Client: The target is a phage tail assembly chaperone from Veillonella magna. Its site mixes greasy methionine, leucine and phenylalanine with acidic and basic side chains, across helices and loops. How does an antibody Fv cover the nonpolar parts without stranding the polar ones?

Target: MAVNVQDLISKKESIEAKKKQTYDFDTSIGTVTATMPSLSFMAEMSTMDDTSEAEQFLVLSMITEPNLKDKELQQAYECVEPIDIVRKLFLPGEIGELTKAILRTAGFGKGIEAKLHDELKN

Starting Fv: VH: EVQLLESGGGLVQPGGSLRLSCAASGFPISLYAMSWVRQAPGKGLEWVSAISGRDGSTYYADSVKGRFTISRDNSKNTLYLQMNSLRAEDTAVYYCAKKGLFGLYWGQGTLVTVSS VL: DIQMTQSPSSLSASVGDRVTITCRASQSVSWYLNWYQQKPGKAPKLLIYAADELDSGVPSRFSGSGSGTDFTLTISSLQPEDFATYYCQQSYDWSSLTFGQGTKVEIK

The two are predicted to dock like this:
């Protein structure tokens, strides 16, 4: 059913809430919670030449629970830079898979098909 | 909108030189990795060269190393491929490509023919 | 360099057939695997990115699967416009992007 202006006005709060949703992911270290990456974050990520660094940057930036930047955690794992925690906590292949899973929350991979308006004519 | 337009192809004798250009629009060439990819007539796609985004490091396939040089002019937003000591096996359509988050954005290609 | 090996090198199939093309990497490329369609005289067109994500505007009969070293492109019901050559390409190592040899699909 086609959407109309009044539906969109009535749904403003729910539409805005979808963009701030957080998602849980089961990992080797337990369940972590991450936010949906923004378009500006994705643009920054795309300028990074090193795939492993870009993945670690996304994981560090998007996970909100647990707090990966917690000072006691960082000290316990002897991190020199905050991003070091990512390779110290997660399995190497897991970082890649977690990156892909977080990117999918932003709607990547959901194709939108075009249809001719007035398709009911034969 | 990302657009890539290659030019500078043509007919050249073995041992000769050509410089290919790729005029880029819709993005600053200085921030993104760029590549040259070629396809000989009736053959598959072959990566030729790349230049890293911000640090400018350059990379070459073994088949062209020492003969080809990738470069860019950020003020003109243009990528170049200097091809020296050309051989018949370098005959191909040459494509300019830009790194995206997931894959490549391609130009339309420019034909290089190396023939006596 | 990461070597990409496609199979088969060519195939013939009828309209409506299910077609499967495989791609193997010499070392893990995680999910950084793309599939392109190329018709004679044209630049390659992206079909699948991130191993299994359909590019915008690509018909749903195309699908990708795999991770690590083994990947598959599937066309569930071959159409006449699918006559083309298909290439896999790894984008994990941007310092040495590599392509598979290609698979030519001919329609009977």
């Amino acid at each position: 059913m086609a959407v109309n202006v009044q539906d969109l006005i009535s749904k403003k709060e729910s539409i805005e809430a979808k963009k701030k949703q957080t998602y849980d992911f089961d990992t080797s270290i337990g369940t972590v919670t991450a936010t949906m990456p923004s378009l500006s974050f994705m643009a920054e990520m795309s300028t990074m030449d090193d795939t492993s660094e870009a993945e670690q940057f996304l994981v560090l930036s998007m996970i909100t629970e647990p707090n990966l930047k917690d000072k006691e955690l960082q000290q316990a794992y002897e991190c020199v830079e905050p991003i070091d925690i990512v390779r110290k906590l997660f399995l190497p292949g897991e970082i890649g898979e977690l990156t892909k899973a977080i990117l999918r929350t932003a709607g990547f991979g959901k194709g939108i098909e075009a249809k001719l308006h007035d398709e009911l004519k034969n | 909108e990302v657009q890539l337009l290659e030019s500078g192809g043509g007919l050249v004798q073995p041992g000769g030189s050509l410089r290919l250009s790729c005029a880029a629009s819709g993005f600053p060439i200085s921030l993104y990795a760029m590549s040259w990819v070629r396809q000989a007539p009736g053959k598959g796609l072959e990566w030729v060269s790349a230049i890293s985004g911000r640090d400018g490091s350059t990379y070459y396939a073994d088949s062209v190393k020492g003969r080809f040089t990738i470069s860019r002019d950020n003020s003109k937003n243009t990528l170049y491929l200097q091809m020296n000591s050309l051989r018949a096996e370098d005959t191909a359509v040459y494509y300019c490509a830009k790194k995206g988050l997931f894959g490549l954005y391609w130009g339309q290609g420019t034909l290089v023919t190396v023939s006596s | 360099d990461i070597q990409m090996t496609q199979s088969p090198s060519s195939l013939s199939a009828s309209v409506g057939d299910r077609v499967t093309i495989t791609c193997r990497a010499s070392q893990s490329v995680s999910w950084y695997l793309n599939w392109y369609q190329q018709k004679p005289g044209k630049a390659p067109k992206l079909l699948i990115y991130a191993a299994d994500e359909l590019d915008s505007g690509v018909p749903s009969r195309f699908s990708g699967s795999g991770s690590g070293t083994d990947f598959t492109l599937t066309i569930s019901s071959l159409q006449p416009e699918d006559f083309a050559t298909y290439y896999c390409q790894q984008s994990y190592d941007w310092s040495s992007l590599t392509f598979g040899q290609g698979t030519k699909v001919e329609i009977k």

Consultant: Every structure and outcome here is computed, with nothing measured in a lab. HC and LC mark the antibody's heavy and light chains, and residues without that prefix are the target's. Numbering runs sequentially along each chain. Each edit is made on the incumbent, the best design so far, and compared with it.

Client: What does HC K99M do in CDR-H3?

Consultant: It comes out far behind in the prediction. The lysine hydrogen-bonds to the backbone of S46 and M48, which a methionine side chain cannot do. That loss is a plausible cause, though the variant has no reliable pose to inspect.

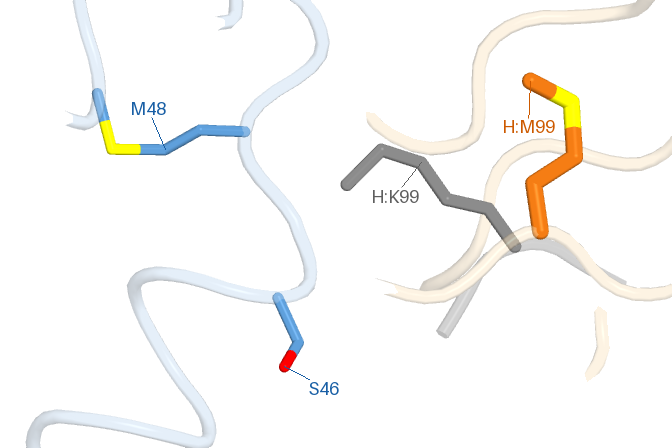
HC K99M near S46 and M48, with the old side chain gray, the new one orange and target residues blue. Each close-up shows one of several predicted models, with close polar atoms joined by dashes; a bond that most other predictions lack is treated as absent in the text.

Client: And HC G53Y, in CDR-H2?

Consultant: The calculation strongly disfavors it. Tyrosine keeps the backbone hydrogen bond to D49 and adds packing and a hydrogen bond with T47, while HC R54 trades its T47 bond for a salt bridge to target E53. These contacts don't explain the drop; perhaps the loop needs glycine's flexibility.

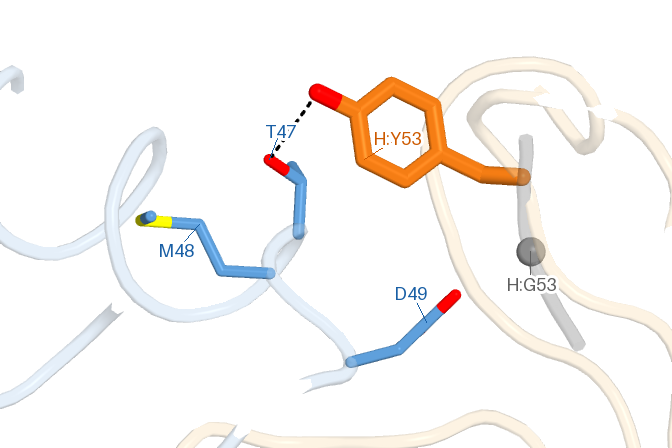
HC G53Y with T47, M48 and D49.

Client: How does LC Y92M fare in CDR-L3?

Consultant: It is a much poorer predicted binder. The backbone hydrogen bond to T51 survives, but the ring's packing against that residue is gone. A flexible chain seems a poor substitute for a flat aromatic face.

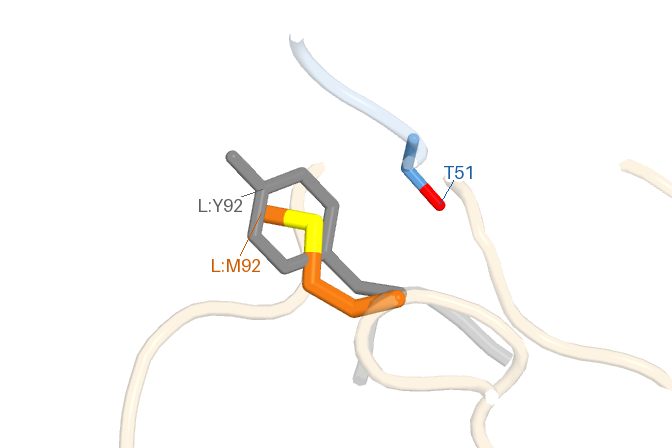
LC Y92M beside T51.

Client: What about HC Y32E, in CDR-H1?

Consultant: That is expected to reduce affinity sharply. Tyrosine rests against S46 and T47, whereas glutamate only grazes S46, and HC G53 loses its backbone bond to D49. Lost coverage probably matters, and an acid may be unwelcome near D49.

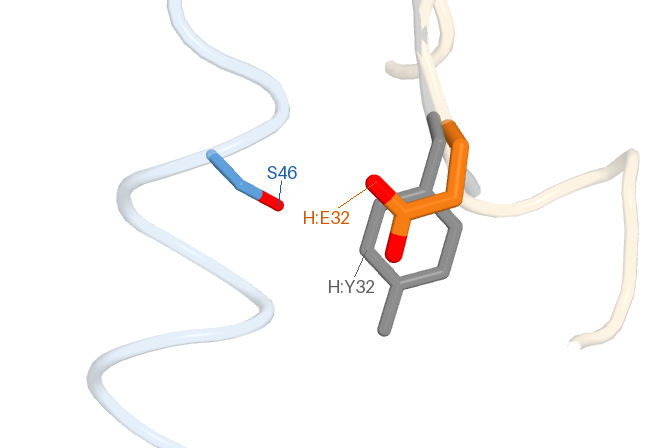
HC Y32E near S46, with the old binder superimposed on the new pose.

Client: And the opposite charge, HC Y32R?

Consultant: It also lands far behind in the prediction, with no dependable binding arrangement. Since neither charge replaces tyrosine, I infer that the ring's fit against S46 and T47 is what counts.

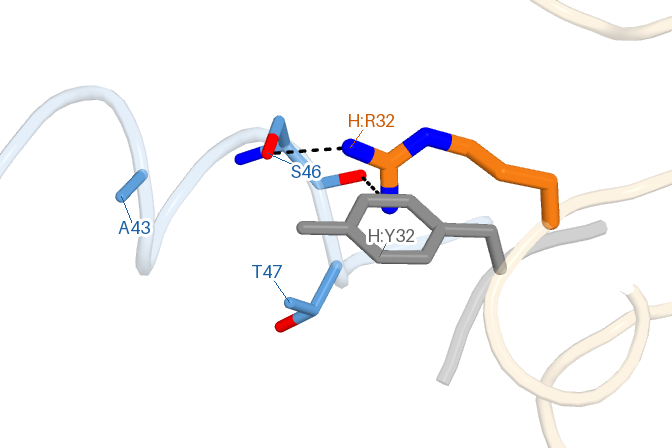
HC Y32R with A43, S46 and T47.

Client: What happens next door, with HC A33L?

Consultant: This comes out ahead in the prediction and becomes the incumbent. Alanine scarcely reaches D49, while leucine packs against it, presumably filling spare room. HC G53 loses its backbone bond to D49, and LC G57 gains a backbone-to-backbone bond with I112, so the benefit may not be wholly local.

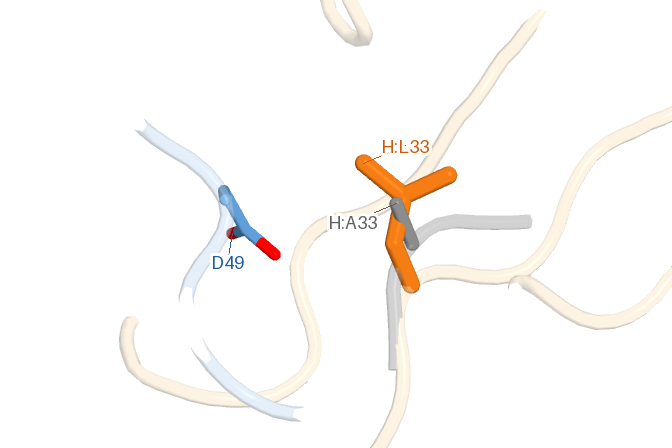
HC A33L beside D49.

Client: With that leucine carried forward, what does LC Y92N do?

Consultant: It is heavily disfavored by the calculation. Asparagine holds no lasting contact, giving up both the packing and the backbone bond at T51. Hydrogen bonds from HC R54, HC K99 and LC G57 also go, despite new contacts at LC W31. As with methionine, the missing ring is the likely cause.

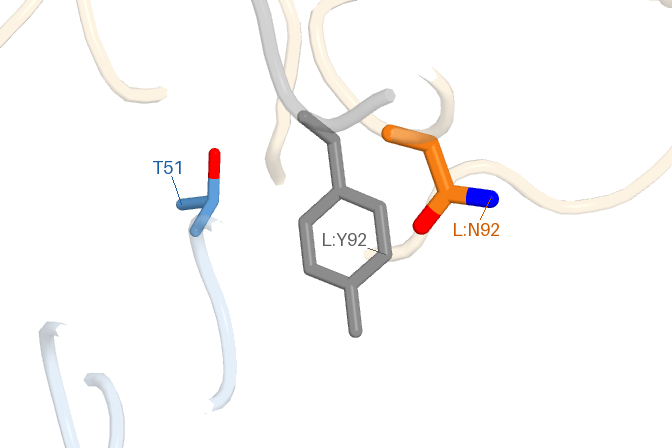
LC Y92N beside T51.

Client: How about HC K99H?

Consultant: Predicted binding is far poorer, and no trustworthy pose emerges. Histidine can donate hydrogen bonds, but it is shorter than lysine and mostly neutral, so it probably cannot engage the S46 and M48 backbone in the same way.

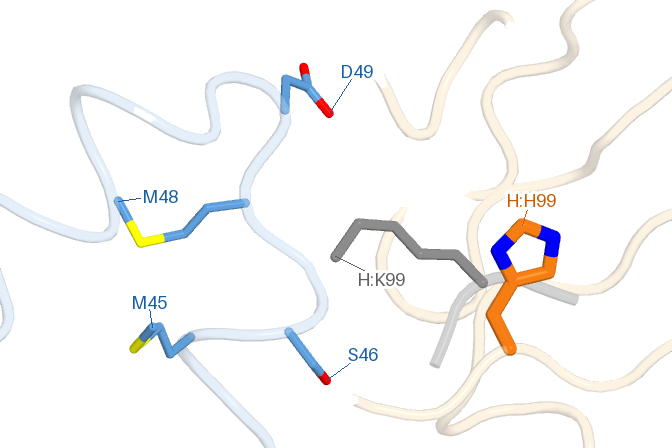
HC K99H with M45, S46, M48 and D49.

Client: What comes of LC E53W, in CDR-L2?

Consultant: It is expected to enhance affinity, and it joins HC A33L in the incumbent. Glutamate forms a salt bridge with R104 and touches G109. Tryptophan spreads across K100, L103, R104, F108 and G109. Lysine and arginine have long hydrocarbon stems, so this basic patch also offers nonpolar surface. Covering it apparently outweighs losing the R104 salt bridges from both this position and LC D52.

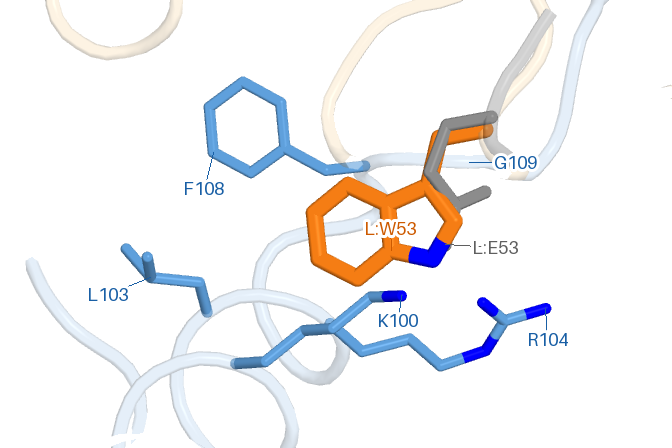
LC E53W with K100, L103, R104, F108 and G109.

Client: And LC A50H, in the same loop?

Consultant: The prediction puts it far behind the incumbent. The backbone bond to K100 persists and LC S91 gains one to T51, but LC Y49 no longer lies against F108. The larger side chain may disturb its neighbors' fit.

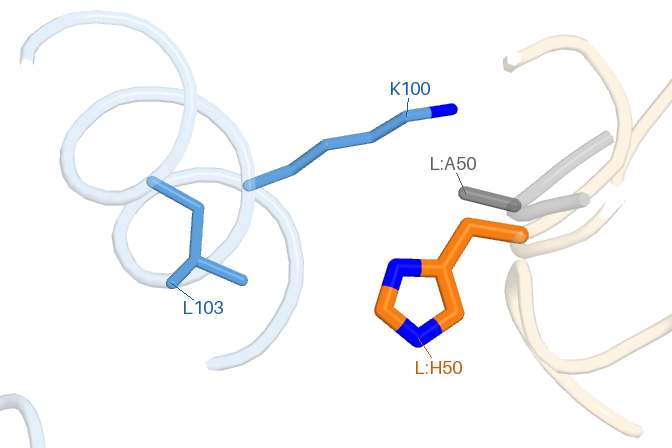
LC A50H near K100 and L103.

Client: Back in CDR-H3, what does HC L101F give?

Consultant: Essentially a tie in the calculation, so the incumbent keeps leucine. Leucine packs against M42, M45 and S46; phenylalanine covers the same methionines, reaches L103 and makes a backbone hydrogen bond to S46. This greasy patch seems to accept either shape.

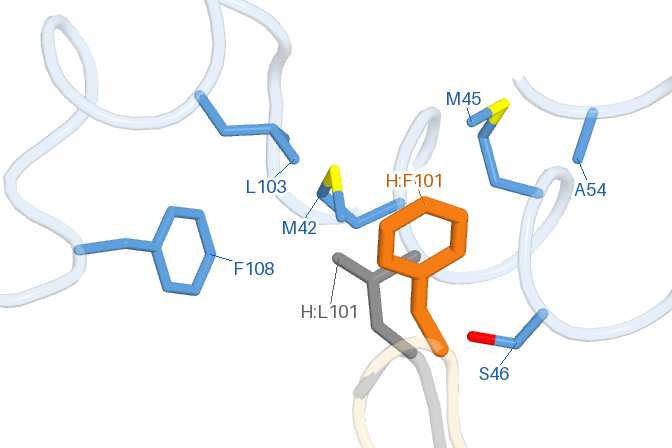
HC L101F with M42, M45, S46, A54, L103 and F108.

Client: And phenylalanine nearby, as HC K99F?

Consultant: A large drop in affinity is expected. The bonds to the S46 and M48 backbone vanish with no stable contact in their place. HC Y32 also comes off T47, and HC L33 and HC S52 lose their hold on D49. That suggests the lysine anchors this whole stretch.

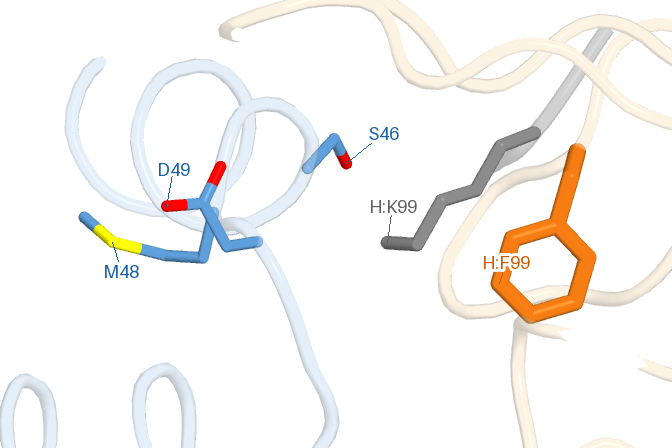
HC K99F with S46, M48 and D49.

Client: Where does the trial of LC W53Q land?

Consultant: Behind in the prediction, so tryptophan stays. Glutamine retains the packing with G109 but gives up K100, L103, R104 and F108. This supports broad coverage as tryptophan's contribution, beyond merely removing a negative charge.

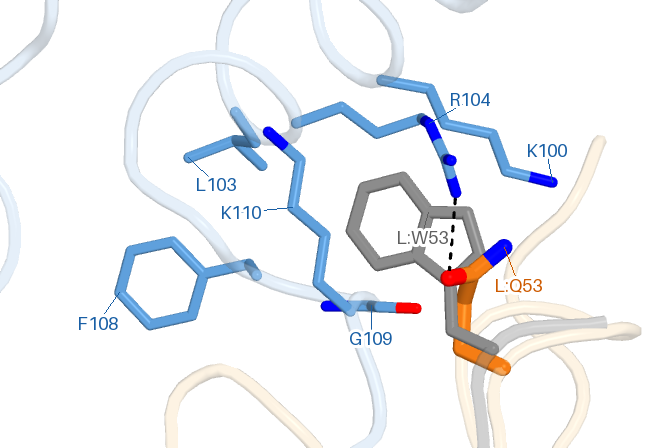
LC W53Q with K100, L103, R104, F108, G109 and K110.

Client: What about adding a hydroxyl in CDR-H3, with HC F102Y?

Consultant: That makes a poorer predicted binder. Either ring sits against L103 and F108, and HC L101 even gains contact with F108, so the contacts offer no clear reason. Burying a hydroxyl in nonpolar surroundings may carry a cost.

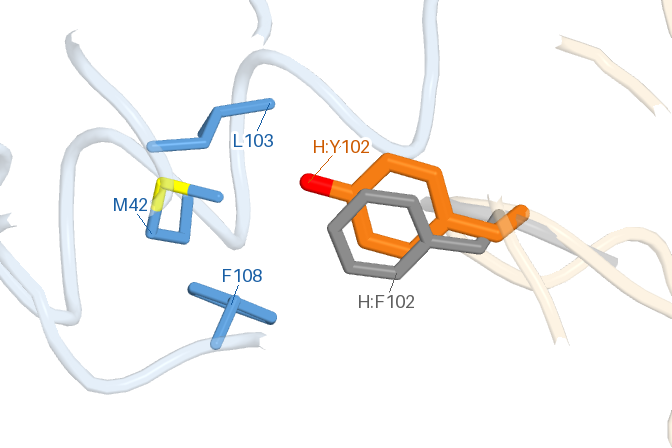
HC F102Y with M42, L103 and F108.

Client: And LC Y32L, in CDR-L1?

Consultant: The calculation disfavors it by a wide margin. Tyrosine packs against T51 and E55 and hydrogen-bonds to E55; leucine keeps only T51. HC K99 also loses its S46 bond, and LC Y92 its T51 packing. Ring and hydroxyl may both matter, but this edit cannot separate them.

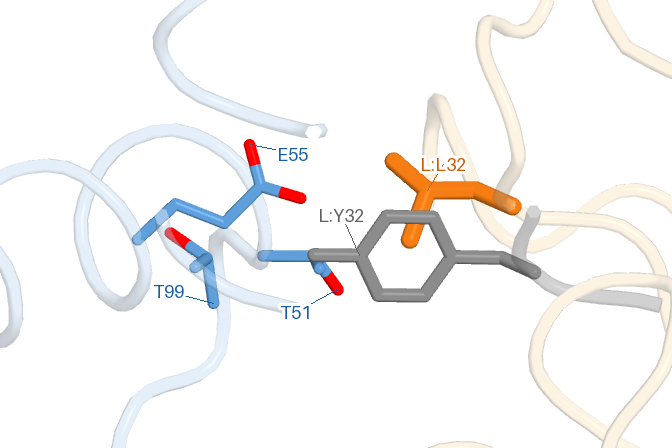
LC Y32L with T51, E55 and T99.

Client: Which design is best overall?

Consultant: HC A33L + LC E53W, which comes out far ahead of the start in the prediction and has a confidently modelled interface.

Final Fv: VH: EVQLLESGGGLVQPGGSLRLSCAASGFPISLYLMSWVRQAPGKGLEWVSAISGRDGSTYYADSVKGRFTISRDNSKNTLYLQMNSLRAEDTAVYYCAKKGLFGLYWGQGTLVTVSS VL: DIQMTQSPSSLSASVGDRVTITCRASQSVSWYLNWYQQKPGKAPKLLIYAADWLDSGVPSRFSGSGSGTDFTLTISSLQPEDFATYYCQQSYDWSSLTFGQGTKVEIK

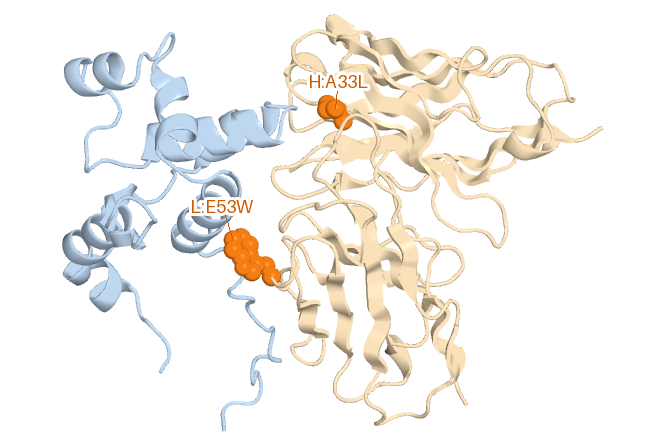
The whole final complex, target pale blue and binder pale orange, with the side chains from HC A33L + LC E53W as orange spheres.

Client: So what does this target want from a binder?

Consultant: Along S46 to D49, the predictions favor lysine at HC 99 to bond with the target's backbone, supported by tyrosine at HC 32 and leucine at HC 33. Around T51 and E55, they favor tyrosines at LC 32 and LC 92. The nonpolar surface of M42, M45, L103 and F108 suits leucine or phenylalanine at HC 101 and phenylalanine at HC 102, while tryptophan at LC 53 covers the patch around R104. LC W31, LC Y49 and LC D52 also make contacts, but their preferences are untested.

The predictions argue against replacing that lysine or the three tested tyrosines, putting bulky rings at HC 53 or LC 50, or adding a hydroxyl at HC 102. They favor extra nonpolar packing where there appears to be room, even against charged target residues, with the key polar anchors left in place.